A binder for this site had to cover a hydrophobic patch while accommodating the charges around it. The target, a ribosomal protein eL8/eL30/eS12/Gadd45 domain-containing protein from Bacillota, presented a largely helical surface where phenylalanines, a leucine and alanines lay among lysines, an arginine and an aspartate.

Target sequence: MNAMLNFLGLANRARKVISGEETVIKRIQRNGVELLIIAEDTSEQTKKMFIDKCSYYNVKYKVLFSKACLGNAIGKSPRSACAITDKGFAKKLLSMIEENYGGGAHE

Starting binder, a 118-residue nanobody: QVQLVESGGGLVQPGGSLRLSCAASGFTFSKSIMNWYRQVPGQGLEWVTSIFDDGDTLYADSVKGRFTVSRDNPKSTVSLQMNSLKPEDTGVYYCMALPLNPDGTEHWGQGTQVTVSS

In silico complex, binder last:
Amino acid sequence: MNAMLNFLGLANRARKVISGEETVIKRIQRNGVELLIIAEDTSEQTKKMFIDKCSYYNVKYKVLFSKACLGNAIGKSPRSACAITDKGFAKKLLSMIEENYGGGAHE
Amino acid sequence: QVQLVESGGGLVQPGGSLRLSCAASGFTFSKSIMNWYRQVPGQGLEWVTSIFDDGDTLYADSVKGRFTVSRDNPKSTVSLQMNSLKPEDTGVYYCMALPLNPDGTEHWGQGTQVTVSS
Repeated sequence: MNAMLNFLGLANRARKVISGEETVIKRIQRNGVELLIIAEDTSEQTKKMFIDKCSYYNVKYKVLFSKACLGNAIGKSPRSACAITDKGFAKKLLSMIEENYGGGAHE
Repeated sequence: QVQLVESGGGLVQPGGSLRLSCAASGFTFSKSIMNWYRQVPGQGLEWVTSIFDDGDTLYADSVKGRFTVSRDNPKSTVSLQMNSLKPEDTGVYYCMALPLNPDGTEHWGQGTQVTVSS
């Protein structure tokens, strides 16, 4: 399986990942999210809502993986997004994404 | 066959030190994230620390400054130096390996007991 998804599972077992649309939005608003991973197959309306919140609160995000992949990585049903709440885990996951995806700037 | 064998646990007084070791075999150790977890009585598994294939480390807030994780890739071992131990550090400490290859799955050791008590 993908090393980035395995790492997300590790972060989840360290209690540094939250999911669930309402929970994630509330945490973003509290400045408690370091990186948001939004599933590629999330509806366009929901993606826009997440992206708008991330932009407003200056939260980094990536659109990557399927809802099924995100859910499986954290031992749950399909998830539209997963939020990493720890700077160290977020930095490491971003590093892995840059290595596998190539560096496109997101601002 | 993947094997992880922890050692170094024991009984120690508050303020004391212990060094845990985890000997690994059956996978490419140098291309894995190595982790320590602990099972505290009355609580679920708690992540303690991770050491990455590139040597980077992360620590739970409760252990930062007191614990140091290290790895020896030629010997396929990961160690946890635990200083300034507190009663709340009591638990069973598990080594966990997360291989970075696409087909890798997590592997767990059997655990070693750490007891911090007067």

All structures and binding outcomes were computed, and none was confirmed by experiment. Residues were numbered sequentially along each chain, not by an antibody scheme. Each mutant was made from and compared with the reference, the best design up to that point.

## Mutant 1: L58T

The predicted effect of L58T, in CDR2, was favorable for binding. Leucine had rested against target G88 and F89. Threonine kept the F89 contact and added a hydrogen bond to target D86, so a small polar side chain probably suited this edge of the patch. Binder F52 also gained contacts with target G88 and F89, D53 replaced D54 in a salt bridge to target K92, and binder Y37 lost touch with target R13. This mutant became the reference.

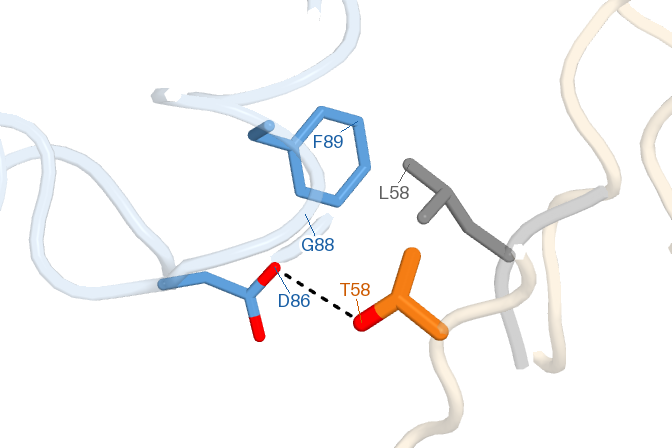
L58T beside target D86, G88 and F89, with the old side chain gray, the new one orange and target residues blue. In every panel, a dashed line is a polar contact in that particular model; the text follows the consensus of the predictions, so the two can differ.

## Mutant 2: F52I

Adding F52I to the binder was expected to make binding far weaker. The CDR2 phenylalanine had lain against target F7, G88, F89 and K92, whereas the isoleucine mutant could not be placed reliably on the target. A shorter, branched side chain probably could not replace the ring's broad face. F52 was kept.

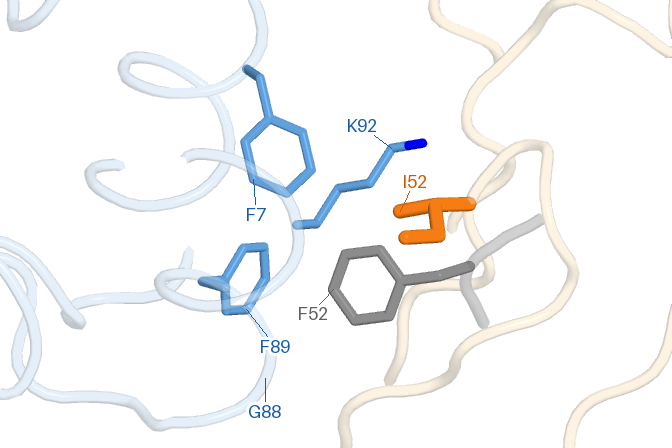
F52I with target F7, G88, F89 and K92.

## Mutant 3: F52Y

Predicted affinity following F52Y turned out far lower, and the substitution was dropped. Tyrosine preserved the ring, yet no dependable model of the complex emerged. Its added hydroxyl may have been crowded, or buried without a partner, where phenylalanine had fitted.

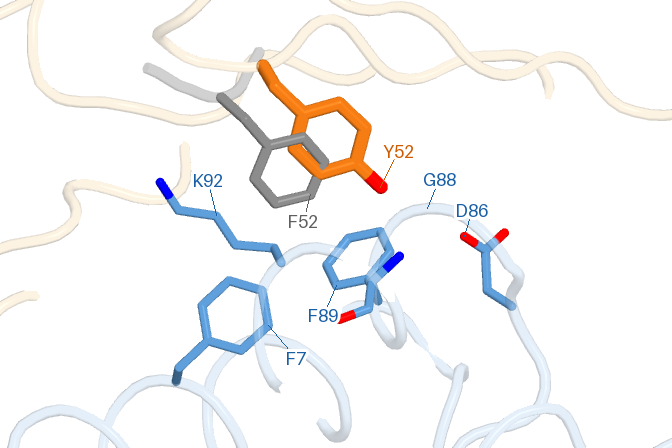
F52Y with target F7, D86, G88, F89 and K92.

## Mutant 4: E106W

With E106W, in CDR3, modelled binding held about steady against the reference. Glutamate had formed a salt bridge with target R13. Tryptophan instead hydrogen-bonded to the backbone of target N6 and covered G9, L10 and R13, while binder L98 reached target F7. The new contacts seemed only to offset the lost charge pair, and E106 stayed.

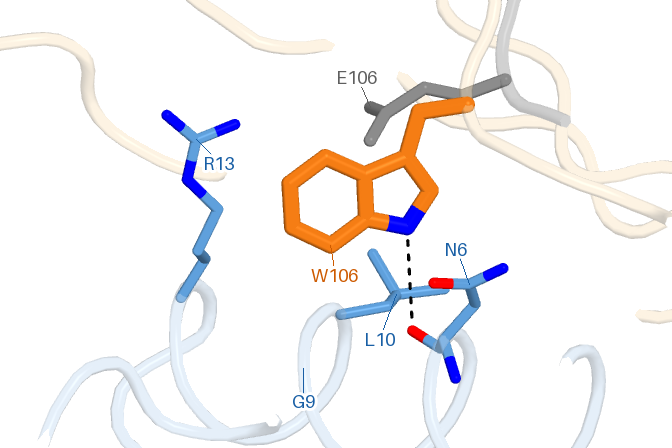
E106W with target N6, G9, L10 and R13.

## Mutant 5: D53N

Once D53N was introduced into CDR2, the binder was predicted to hold the target far more loosely. Aspartate had paired with target K92, but with asparagine the binding arrangement became uncertain. Because the two side chains were nearly the same size, loss of the negative charge was the likeliest cause. D53 was retained.

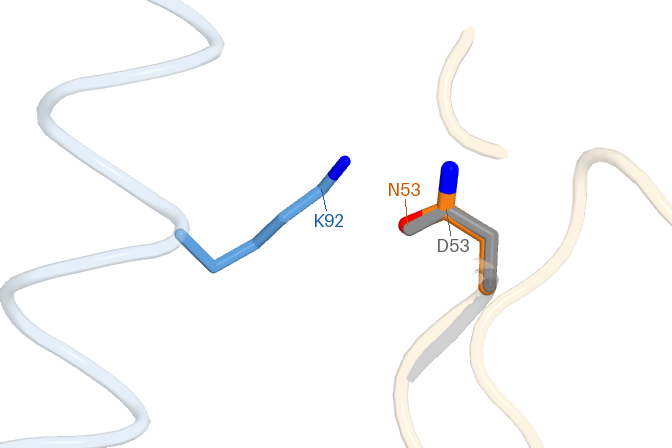
D53N laid onto the earlier design's pose, with target K92.

## Mutant 6: D56S

The computed effect of D56S was roughly neutral for binding. In the reference, this CDR2 aspartate formed a salt bridge with target K91, whereas serine made no lasting contact. That bridge apparently contributed little, perhaps because water competed for both charges. The reference was unchanged.

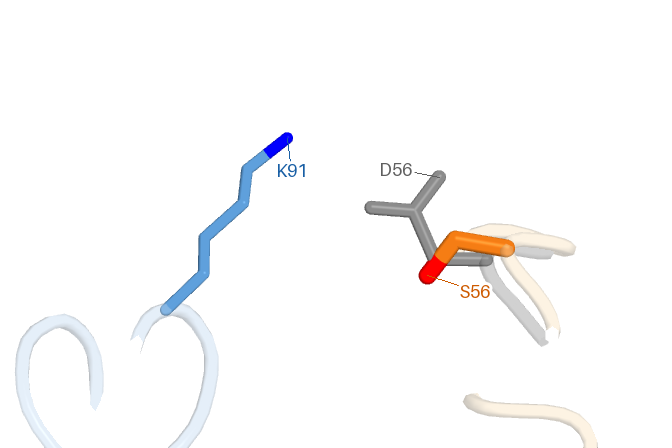
D56S with target K91.

## Mutant 7: S50N

Adding S50N to CDR2 was predicted to weaken binding greatly. Serine had only grazed target F89, and the asparagine mutant yielded no trustworthy complex. There may have been no room for a larger polar group so near the hydrophobic patch. S50 remained.

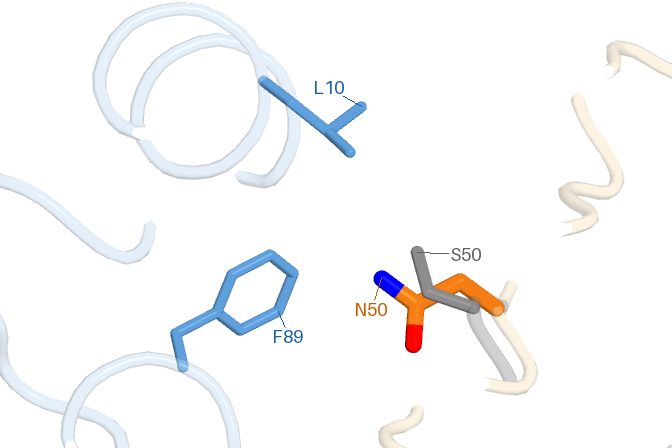
S50N with target L10 and F89.

## Mutant 8: P99L

Computed affinity following P99L, in CDR3, turned out higher. Neither proline nor leucine touched the target consistently, but binder I33 gained contact with target K92, and binder L98 with target F7. Removing proline's backbone constraint may have let the loop and its neighbors settle differently. P99L joined L58T in the reference.

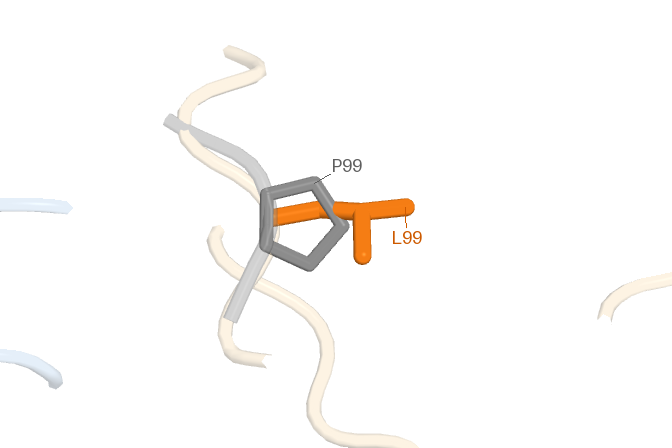
P99L, with no target residue close enough to be drawn.

## Mutant 9: L100V

With L100V, predicted binding deteriorated sharply against the reference. This CDR3 leucine had brushed target K92 and M96. Valine rested against M96, and binder D54 gained a salt bridge to target K91, so the contacts did not explain the loss. The substitution was discarded.

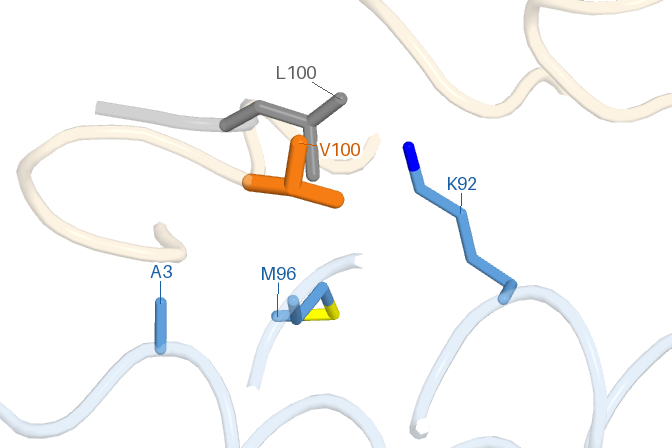
L100V with target A3, K92 and M96.

## Mutant 10: S30G

Once S30G was introduced, the binder was expected to bind much as before. Neither residue at this CDR1 position engaged the target steadily. Framework residue W47 lost its contact with target K16 at no evident cost, and S30 was kept.

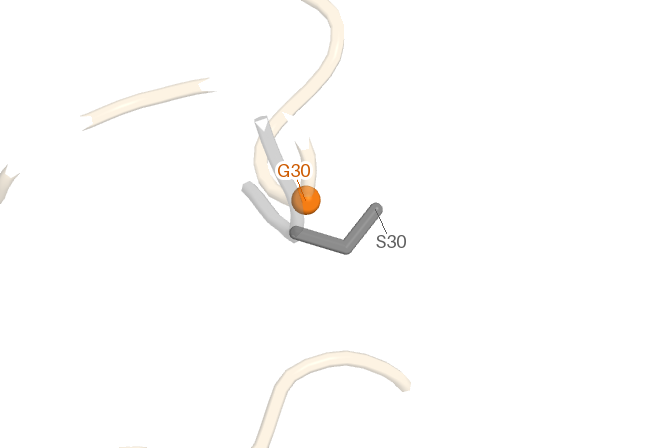
S30G, with no target residue near enough to show.

## Mutant 11: T58L

The predicted effect of reverting CDR2 through T58L was strongly unfavorable. Leucine again met target G88 and F89 but could not hydrogen-bond to D86. Binder F52 lost target G88 and F89, and binder W47 lost target K16. Renewed contacts from binder Y37 and L98 to target R13 and N6, respectively, did not compensate. Threonine, which stayed, probably helped both through its own bond and by letting F52 seat fully.

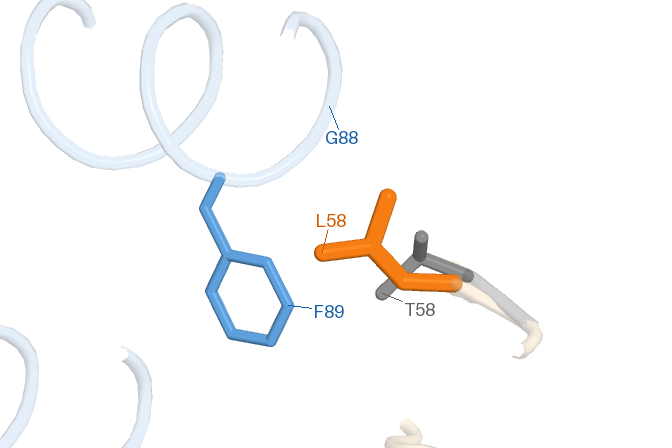
T58L with target G88 and F89, the old binder laid onto the new pose.

## Mutant 12: L100P

Adding L100P was expected to make binding much weaker. Proline gave up leucine's light contacts with target K92 and M96, although binder L98 gained target L10. Since both valine and proline were shorter and more restrictive of the backbone, leucine may have been supporting the shape of CDR3. L100 was retained.

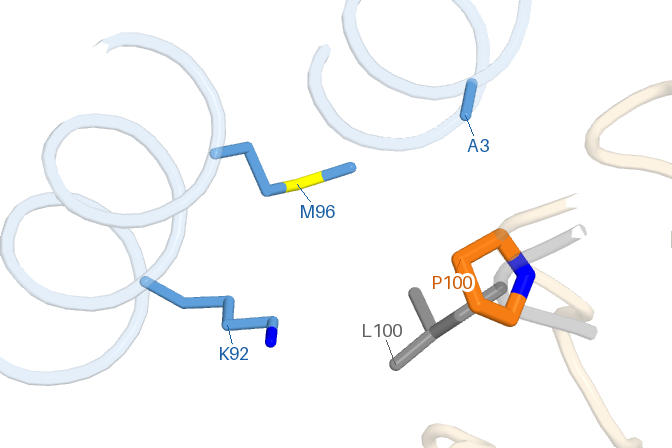
L100P with target A3, K92 and M96.

## Mutant 13: F52Y

Modelled affinity following F52Y, this time with P99L present, turned out far lower. Phenylalanine's contacts with target F7, G88, F89 and K92 again gave way to an uncertain complex. The altered CDR3 had apparently made the hydroxyl no easier to accommodate, and the mutant was set aside.

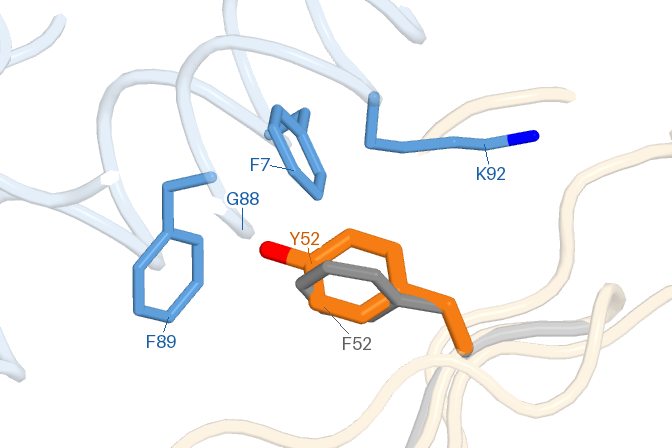
F52Y laid onto the earlier design's pose, with target F7, G88, F89 and K92.

## Mutant 14: F52L

With F52L, computed binding declined against the reference. Leucine kept target K92 but lost F7, G88 and F89. Target K16 lost contact with binder W47 and lay near the like-charged binder K64, while binder L98 gained target N6. Together, the isoleucine, tyrosine and leucine mutants suggested that this position needed a flat, wholly nonpolar ring. F52 stayed.

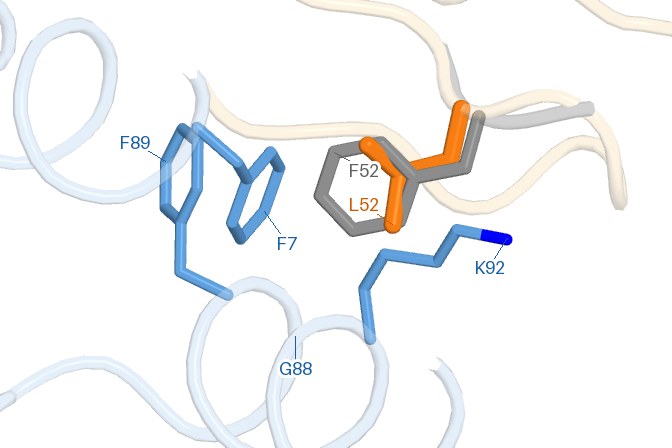
F52L with target F7, G88, F89 and K92.

## Mutant 15: Y59F

Once Y59F was made in CDR2, the binder was predicted to bind about as before. Both rings only skimmed target K16, so the hydroxyl seemed to matter little here. The substitution was not carried forward.

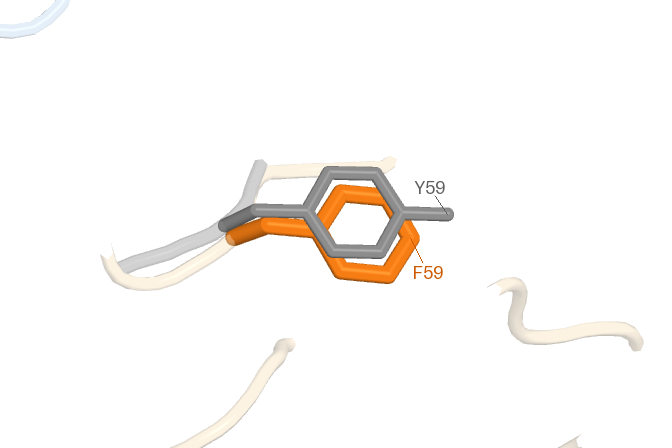
Y59F, with no target residue close enough to be drawn.

## Mutant 16: L98F

The modelled effect of L98F, in CDR3, was favorable for binding. Leucine had leaned on target F7, whereas phenylalanine spanned N6, F7 and L10 along a turn of helix. Binder D54 also gained a salt bridge to target K91, while binder N35 lost target L10. The larger ring probably covered this partly hydrophobic surface more fully, and the mutant became the reference.

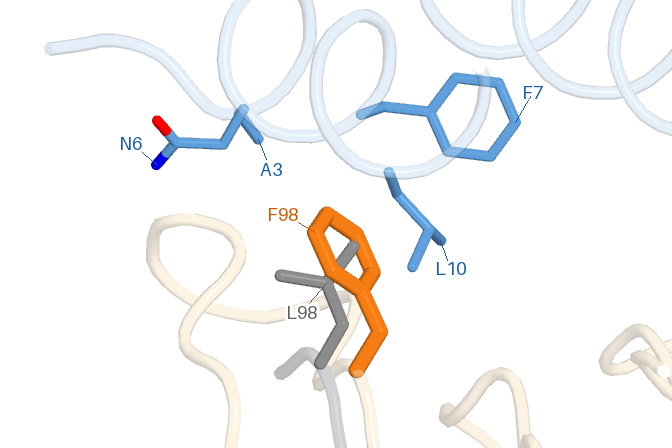
L98F with target A3, N6, F7 and L10.

## Mutant 17: I33V

Adding I33V to CDR1 was expected to make little difference to binding. Isoleucine had contacted target F7 and K92, while the shorter valine only just reached F7. The extra reach appeared dispensable, but with no gain from the substitution, I33 remained.

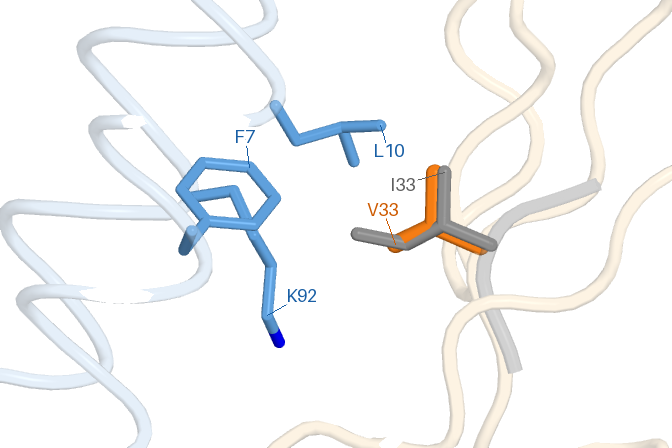
I33V with target F7, L10 and K92.

## The resulting design

The best design carried L58T, L98F and P99L. It was predicted to bind far better than the starting nanobody, and its interface was modelled with confidence.

Final sequence: QVQLVESGGGLVQPGGSLRLSCAASGFTFSKSIMNWYRQVPGQGLEWVTSIFDDGDTTYADSVKGRFTVSRDNPKSTVSLQMNSLKPEDTGVYYCMAFLLNPDGTEHWGQGTQVTVSS

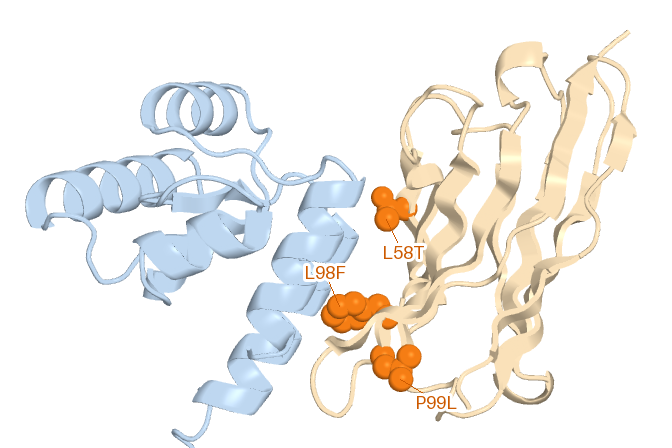
The whole final complex, with the target pale blue, the binder pale orange and side chains that differ from the start as orange spheres.

## What the target wanted from a binder

The predictions favored aromatic cover for the hydrophobic patch: binder F52 against target F7, G88, F89 and K92, and binder F98 against target N6, F7 and L10. Framework W47, never substituted, covered target A14, K16 and F89. At the polar rim, they favored threonine at binder position 58, hydrogen-bonded to target D86, and a negative charge at position 53, facing target K92. In CDR3 they preferred leucine to proline at both 99 and 100, possibly for the sake of loop shape.

Binder positions 30, 33, 56, 59 and 106 each tolerated the one substitution tried, even where a salt bridge was lost. The predictions argued against making F52 aliphatic or giving it a hydroxyl, neutralizing D53, enlarging S50 to asparagine, restoring leucine at 58, and replacing L100 with valine or proline.